# Shaping an antibody against the Mesotoga S23 ribosomal protein

The target is the S23 ribosomal protein from Mesotoga. The site spans helices and adjoining loops, mixing aromatic side chains with charged ones, most of them acidic.

Target sequence: MGKSFAKDVYELTSFFPSDEKFGLVAQLRRAAVSVVSNIAEGAGKKHKKDFDHFLYLARGSLNETVAQLEISFEFGYMNRDRLDHIEMKAESINKML

Starting antibody Fv: VH: EVQLVESGAEVKKPGASVKVSCKASGYKFTYFPIHWVRQAPGQRLEWMGWINPKRDRTKYSQKFQDRVTITRDTSASTAYMELSSLRSEDTAIYYCARLMEFDADNPSKSASPTFEYWGQGTLVTVSS VL: QSALTQPASVSGSPGQSITISCTGTSSDVGSLKFVSWFQQHPGKAPKLMLYDVSKRASGVSSRFSGSKSGNTASLTISGLQAEDEADYYCSSRDKSYNWVFGGGTKLTVL

Folding the sequences together gives this model.
Amino acid sequence: MGKSFAKDVYELTSFFPSDEKFGLVAQLRRAAVSVVSNIAEGAGKKHKKDFDHFLYLARGSLNETVAQLEISFEFGYMNRDRLDHIEMKAESINKML
Amino acid sequence: EVQLVESGAEVKKPGASVKVSCKASGYKFTYFPIHWVRQAPGQRLEWMGWINPKRDRTKYSQKFQDRVTITRDTSASTAYMELSSLRSEDTAIYYCARLMEFDADNPSKSASPTFEYWGQGTLVTVSS
Amino acid sequence: QSALTQPASVSGSPGQSITISCTGTSSDVGSLKFVSWFQQHPGKAPKLMLYDVSKRASGVSSRFSGSKSGNTASLTISGLQAEDEADYYCSSRDKSYNWVFGGGTKLTVL
């Protein structure tokens, strides 16, 4: 699920204006990858406390990504249909955490 | 065809509030933010803020954030801008505006969207 | 608050070319992100002419062109016509993605 979410963010941001390449595009892609990375790091831990810590970090990265996607929509960089689809994936991930 | 139709002109006294409406048609109202831009006589355009009507999220210009409130009624496809504590320098034409559509089938044409659609403007006069 | 500077007025004769400049003068707008140009006739709402520096809005004549060099954007109108007489505003976005407008340029066609 996290890998599919990050892939969708990369696909969406490929349509963004070139002026955002080192701005919003870079920030979104970094945050989306951090969701996957934190879930994977947590899954490798034997202790529940360590596992829960990384899931908390993953939730934070997920919230950051969703907020920046909504901002990107408000800037006009994507249509609502595309945003709604990826927000549904984000909510599914959030429930699993 | 996208249309933005604003409420009629208003005359207000200093210290009062004004609420301007912007009725949208020709598109799905929740699919685009509504922006508010004003122009005092002989002055430049000033961006005041926007509302994301689906999420009821707003952003305000720092100049106006203490006095402006932007709201919407999705069932009426209408956005509202309320400006409080009016002063004579708030005399201006108030426009609602919408960004151009992102074209997913031709993304090279959708590089940096800006205000393609404008209301007709609402004159607000503040005088004693 | 606005850091976009335009000349107050410019004039030209029918058939000539004219250029209107727009300069970012603060760190917030100096990169001139997402430059657009609006035409406004008296008593009318602004009309989008150019966006993203040089792209023409739908229905805008190829006589209108745009460019950017450093912190200055330019609107060029070739084959000047009487109906081009209007106020012209550049717009950009600051570092916080607020919309910022220039002071406007009154174009007179002599």

Heavy-chain and light-chain residues carry the prefixes H: and L:, while target residues have none. Numbering is sequential along each chain. Nothing here is measured: every structure and every effect on binding is a computational prediction.

## 1. H:Arg55 and H:Ala111

Does glutamine in place of H:Arg55, with tyrosine in place of H:Ala111, weaken or strengthen the binder's grip? It weakens the predicted grip, so the starting design stays.

H:Arg55 forms salt bridges with Glu70 and Glu87, while H:Ala111 only grazes Pro17. Neutral glutamine cannot form such bridges, a plausible cost, but the mutant cannot be placed reliably on the target and either replacement could be responsible.

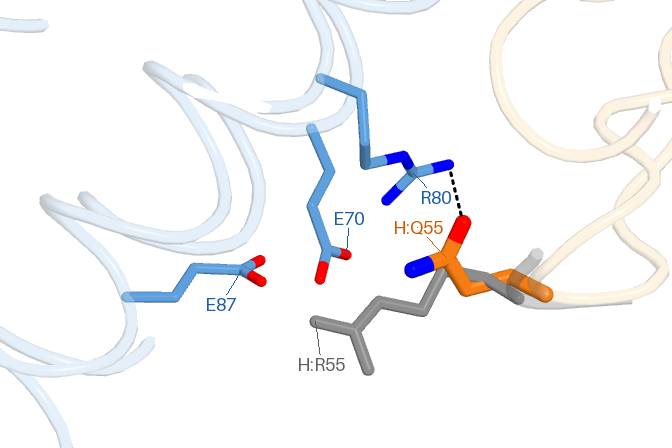
Glutamine (orange) in place of H:Arg55 (gray), with target residues Glu70, Arg80 and Glu87 (blue). These views use one predicted model apiece and draw its polar contacts as dashes; a bond that most other predictions lack is treated as absent in the text.

## 2. H:Ala104 and H:Ala111

Is valine in place of both H:Ala104 and H:Ala111 expected to increase affinity? No, a decrease is expected, and both alanines stay.

These CDR-H3 residues lightly touch Asn79 and Pro17, respectively. Branched valines may suit the loop poorly, but the mutant's position is too uncertain for contacts to explain the loss.

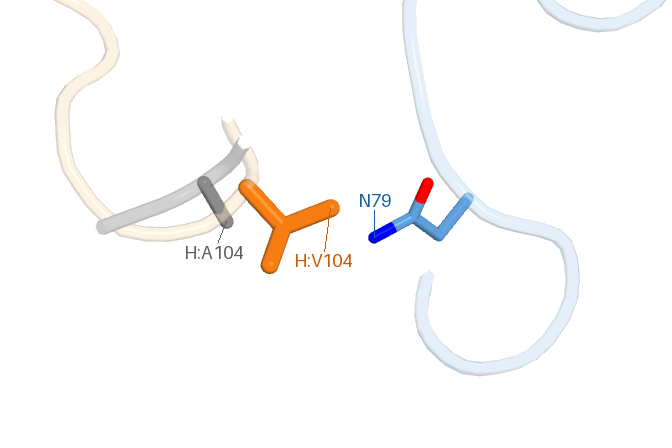
Valine in place of H:Ala104, overlaid on the earlier design's pose, with Asn79.

## 3. H:Trp50

Can lysine go in place of H:Trp50 without a loss of binding? No, predicted binding drops, and tryptophan stays.

The tryptophan lies against Glu74. Lysine could in principle pair with that acid, yet no dependable bound arrangement emerges. The broad ring probably gives support that a flexible chain cannot.

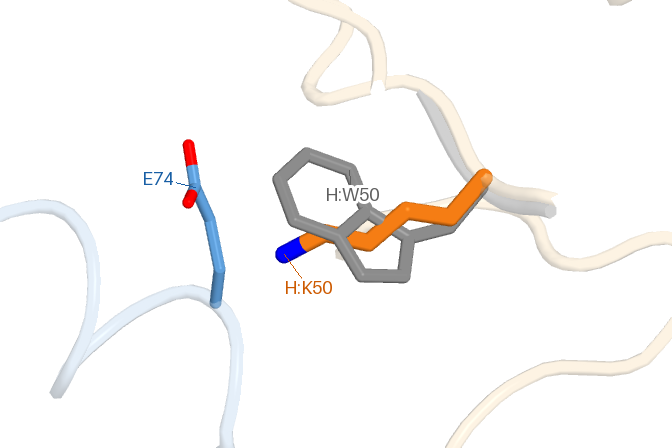
Lysine in place of H:Trp50, overlaid on the earlier design's pose, with Glu74.

## 4. H:Ser110 and L:Tyr97

Would glycine in place of H:Ser110, with lysine in place of L:Tyr97, make a stronger or weaker candidate? A far stronger one, by prediction, and both replacements are carried forward.

In CDR-L3, the tyrosine hydrogen-bonds to Glu20 and rests against it and Phe75. Lysine keeps the Phe75 contact and forms salt bridges with Asp19 and Glu20, a natural match for neighboring acids. H:Ser110 has no lasting contact, whereas glycine brushes Phe15, Phe16 and Pro17.

Elsewhere, L:Arg93 gains a hydrogen bond to the Phe75 backbone, while H:Pro33 loses its packing against Glu74, and H:Pro113 against Tyr77. Charge pairing is an appealing explanation, but neither replacement is tested alone.

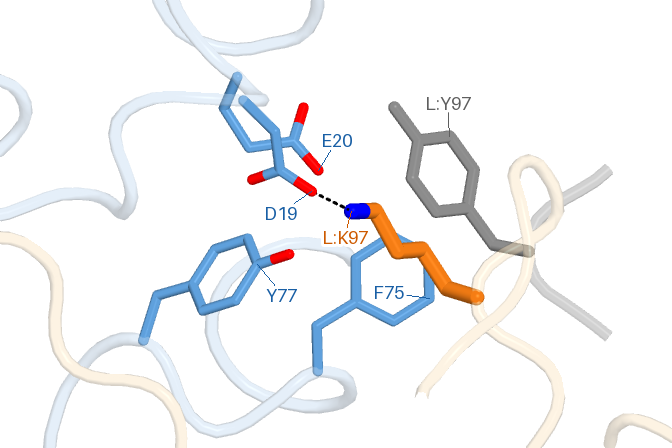
Lysine in place of L:Tyr97, with Asp19, Glu20, Phe75 and Tyr77.

## 5. H:Lys59 and H:Ala111

With valine in place of H:Lys59 and isoleucine in place of H:Ala111, does the mutant bind more tightly than the best design so far? No, modelled binding is weaker, and neither is kept.

Valine gives up the lysine's faint contact with Phe75. Alanine skims Phe15 and Pro17, isoleucine only Pro17. H:Pro107 stops packing against Phe15, and hydrogen bonds from H:Asn52 to Arg80 and from the H:Phe102 backbone to Asn79 disappear, suggesting that the loops shift.

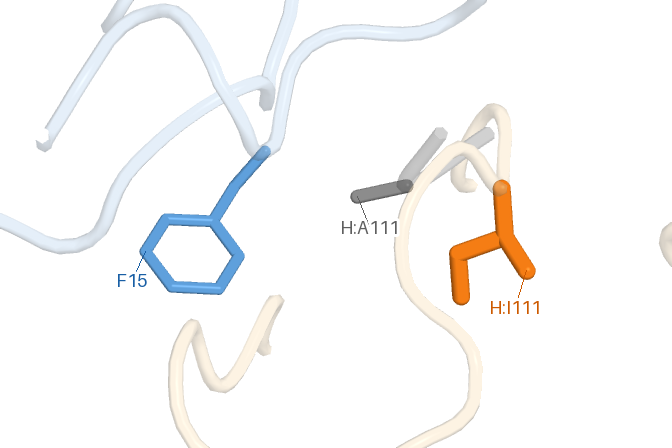
Isoleucine in place of H:Ala111, with Phe15.

## 6. H:Leu99

Does histidine in place of H:Leu99 weaken or strengthen the grip? It greatly weakens the computed grip, so leucine stays.

This CDR-H3 leucine makes only glancing contact with Glu74, Phe75 and Gly76, and the mutant has no trustworthy placement. Such light contacts do not explain the large loss; perhaps a polar ring disturbs the base of the loop.

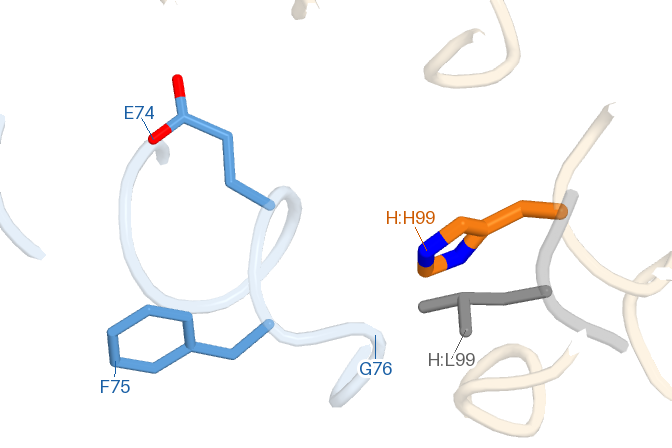
Histidine in place of H:Leu99, with Glu74, Phe75 and Gly76.

## 7. H:Ala104

Is tyrosine in place of H:Ala104 expected to increase affinity? Yes, an increase is expected, and this mutant becomes the best design so far.

The alanine has no consistent contact at this stage. Tyrosine reaches Phe15, Asn79 and Arg82 and hydrogen-bonds to the Asn79 backbone. Its ring appears to fill unused space while its hydroxyl offers a polar anchor.

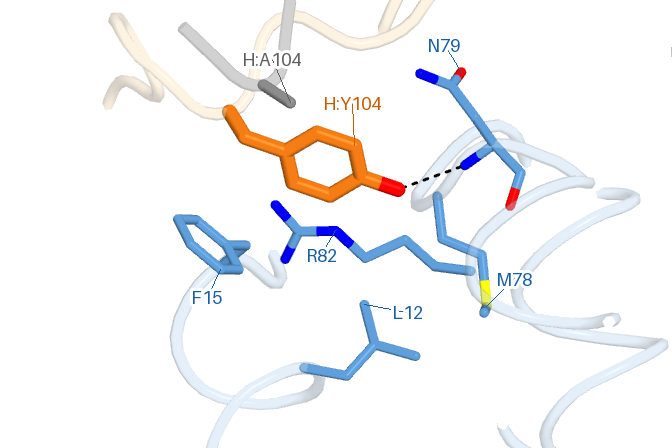
Tyrosine in place of H:Ala104, with Leu12, Phe15, Met78, Asn79 and Arg82.

## 8. L:Arg93

Can aspartate go in place of L:Arg93 without costing binding? No, binding is predicted to fall, and arginine stays.

Arginine hydrogen-bonds to the Phe75 backbone, whereas aspartate makes no stable contact. L:Lys97 also loses its bridge to Asp19, and new contacts from L:Lys97 to Tyr77 and H:Asn52 to Phe73 apparently fail to compensate. Aspartate is probably too short, and its charge unwelcome at this acidic site.

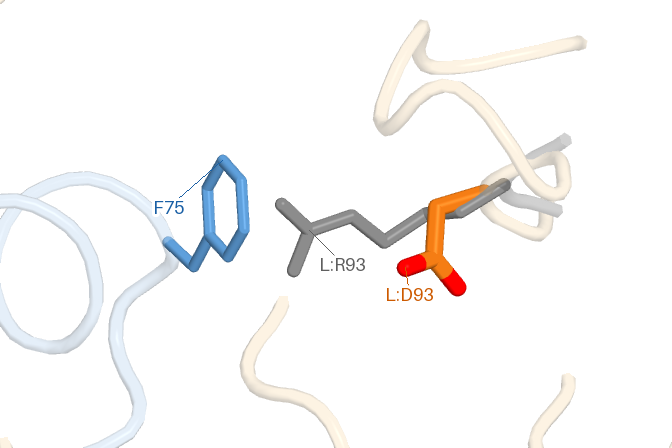
Aspartate in place of L:Arg93, with Phe75.

## 9. L:Ser96 and L:Lys97

Would glycine in place of L:Ser96, with phenylalanine in place of L:Lys97, make a stronger or weaker candidate? Far weaker, the prediction says, and both are discarded.

Neither serine nor glycine steadily touches the target. Phenylalanine sits against Glu20 and Phe75 but forfeits the salt bridges to Asp19 and Glu20. Packing also lapses between H:Arg57 and Glu74, and between H:Phe102 and Met78. The missing charge is a likely cause, though glycine may loosen the loop too.

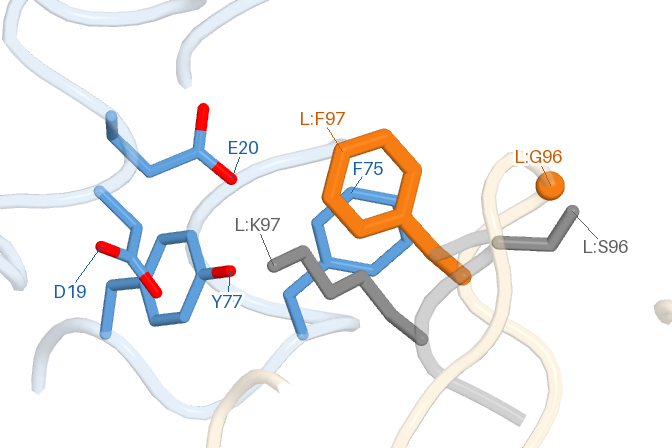
Phenylalanine in place of L:Lys97 and glycine in place of L:Ser96, with Asp19, Glu20, Phe75 and Tyr77.

## 10. H:Ala111 and L:Lys97

Does lysine in place of H:Ala111, with valine in place of L:Lys97, give tighter binding than the best design so far? No, computed binding is weaker, and neither is kept.

H:Lys111 merely grazes Pro17, as alanine does. Valine retains the Phe75 contact without the salt bridges, and H:Arg57 no longer packs against Glu74. This again suggests that the acids favor L:Lys97, although the paired replacement prevents a firm conclusion.

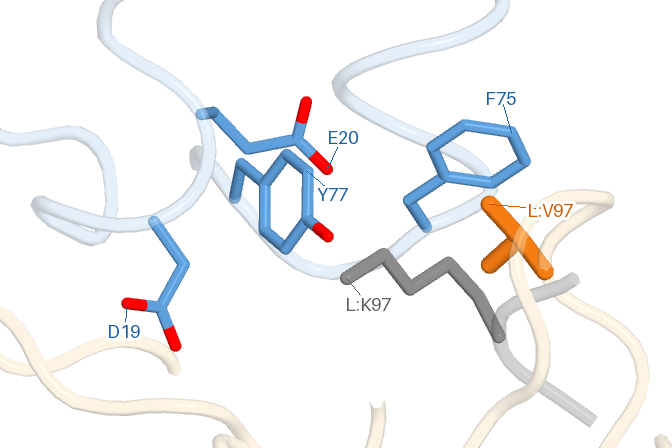
Valine in place of L:Lys97, with Asp19, Glu20, Phe75 and Tyr77.

## 11. H:Tyr104

Does methionine in place of H:Tyr104 weaken or strengthen the grip? It weakens the modelled grip, so tyrosine stays.

Methionine still meets Asn79 but loses Phe15, Arg82 and the backbone hydrogen bond. A long, nonpolar chain seems a poor substitute for tyrosine's flat ring and hydroxyl.

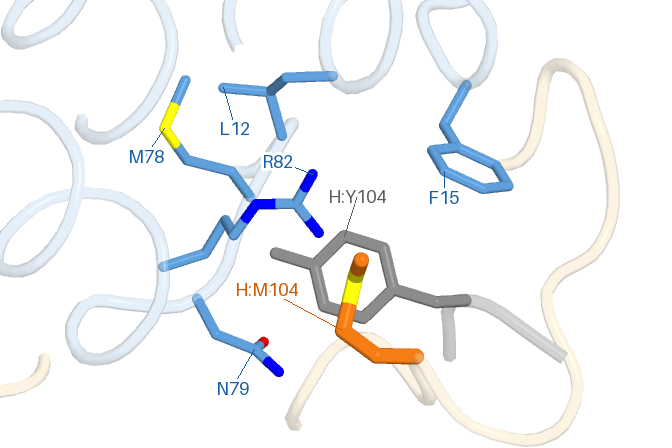
Methionine in place of H:Tyr104, with Leu12, Phe15, Met78, Asn79 and Arg82.

## 12. H:Phe102

Is glycine in place of H:Phe102 expected to increase affinity? No, a large decrease is expected, and phenylalanine stays.

This CDR-H3 ring nestles against Phe15, Tyr77 and Met78, and its backbone hydrogen-bonds to Asn79. Glycine holds none of these contacts. H:Asn52, H:Tyr104 and H:Pro107 pick up packing against Phe73, Met78 and Ser14, respectively, but apparently cannot replace a hydrophobic anchor.

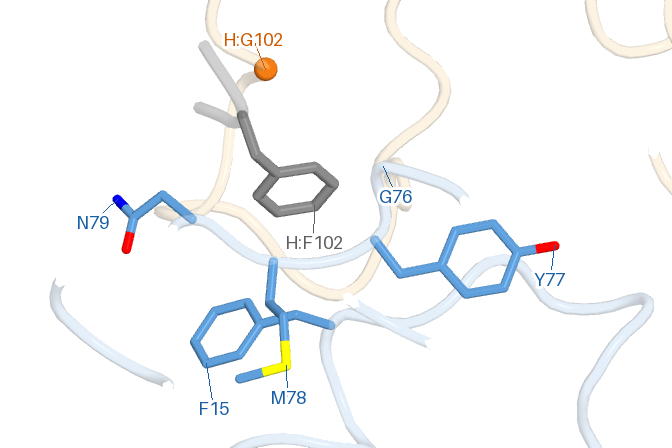
Glycine in place of H:Phe102, with Phe15, Gly76, Tyr77, Met78 and Asn79.

## 13. H:Phe32

Can glutamate go in place of H:Phe32 without sacrificing binding? No, predicted binding falls sharply, and the replacement is dropped.

This CDR-H1 phenylalanine only brushes Phe73; glutamate brushes Phe73 and Arg80. H:Asn52 loses hydrogen bonds to Glu70 and Arg80, although H:Arg55 escapes the like charge of Arg80. The direct contacts explain little, so the ring may serve to brace the binder's own loops.

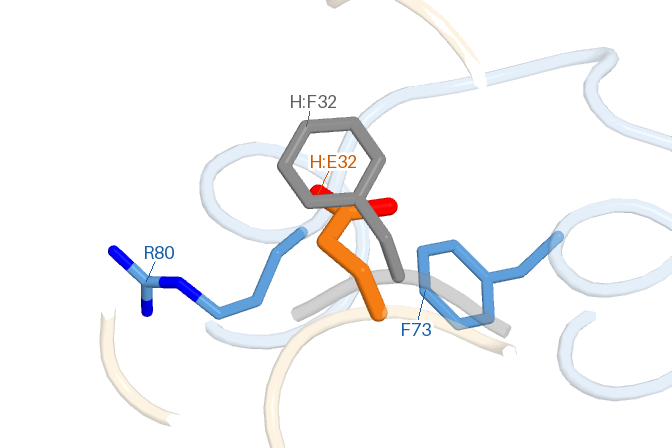
Glutamate in place of H:Phe32, with Phe73 and Arg80.

## 14. H:Pro33

Would leucine in place of H:Pro33 make a stronger or weaker candidate? Stronger, by prediction, and it becomes the best design so far.

Proline rests against Phe73, whereas leucine leans on Glu74. The H:Asn52 hydrogen bond to Glu70 and the L:Lys97 bridge to Glu20 are lost, so the contacts do not readily explain the gain. Leucine may fill the space better or relax CDR-H1.

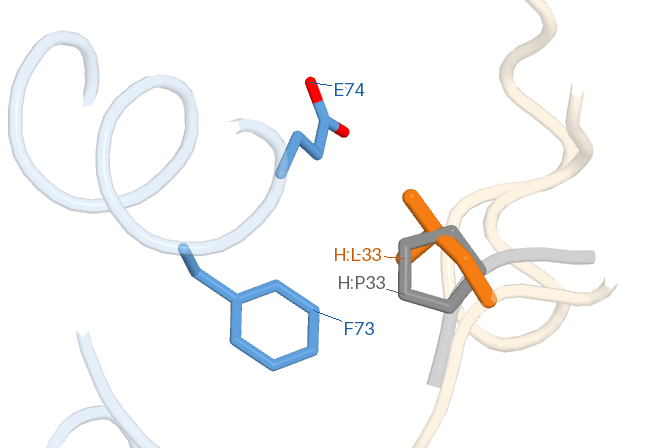
Leucine in place of H:Pro33, with Phe73 and Glu74.

## 15. H:Thr30

With leucine in place of H:Thr30, does the mutant bind more tightly than the best design so far? No, predicted binding is essentially unchanged, and threonine stays.

Both side chains scarcely reach Arg80, suggesting a tolerant position at the rim of the interface.

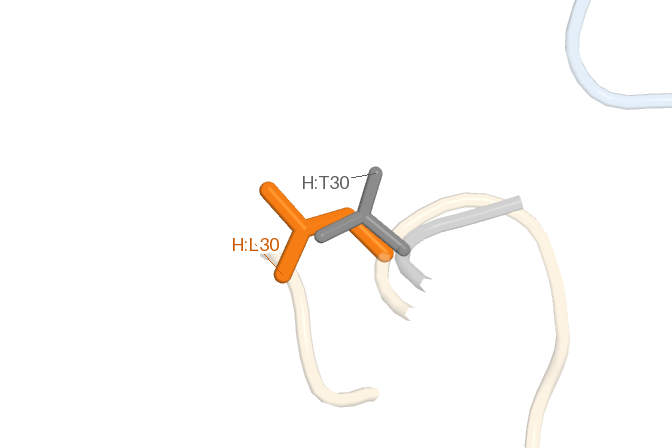
Leucine in place of H:Thr30, with no target residue close enough to be drawn.

## The resulting design

The overall best is mutant 14, which carries H:Leu33, H:Tyr104, H:Gly110 and L:Lys97. It is predicted to bind far better than the starting design, through a confidently modelled interface.

Final sequence: VH: EVQLVESGAEVKKPGASVKVSCKASGYKFTYFLIHWVRQAPGQRLEWMGWINPKRDRTKYSQKFQDRVTITRDTSASTAYMELSSLRSEDTAIYYCARLMEFDYDNPSKGASPTFEYWGQGTLVTVSS VL: QSALTQPASVSGSPGQSITISCTGTSSDVGSLKFVSWFQQHPGKAPKLMLYDVSKRASGVSSRFSGSKSGNTASLTISGLQAEDEADYYCSSRDKSKNWVFGGGTKLTVL

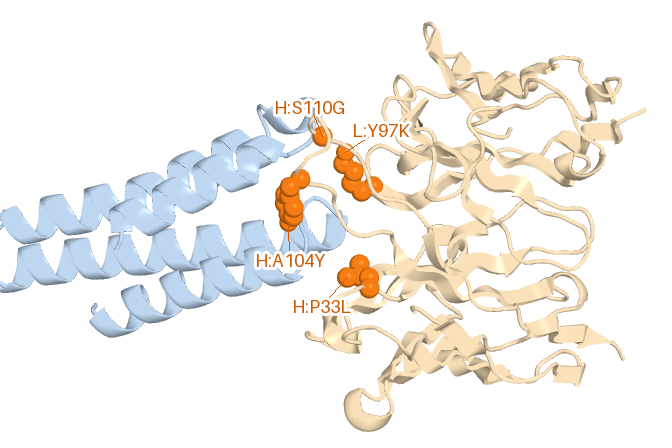
The final complex, with the target pale blue, the binder pale orange and side chains that differ from the start as orange spheres.

## What this target wants

The predictions favor aromatic rings in CDR-H3: H:Phe102 against Phe15, Tyr77 and Met78, and H:Tyr104 against Phe15, Asn79 and Arg82. Beside Glu74, they favor bulky packing from H:Trp50 and H:Leu33.

They also favor long, positive side chains, with L:Arg93 reaching the Phe75 backbone, L:Lys97 pairing with Asp19, and H:Arg55 bridging Glu70 and Glu87. The evidence for the last two comes only from paired replacements, as it does for H:Gly110, whose backbone ends up hydrogen-bonded to that of Phe15.

The predictions argue against removing those rings or charges, and against histidine in place of H:Leu99 or glutamate in place of H:Phe32, however lightly those positions touch the target. Enlarging H:Ala111 also deserves caution: it is never tested alone, but every mutant with a larger side chain there is predicted to bind more weakly.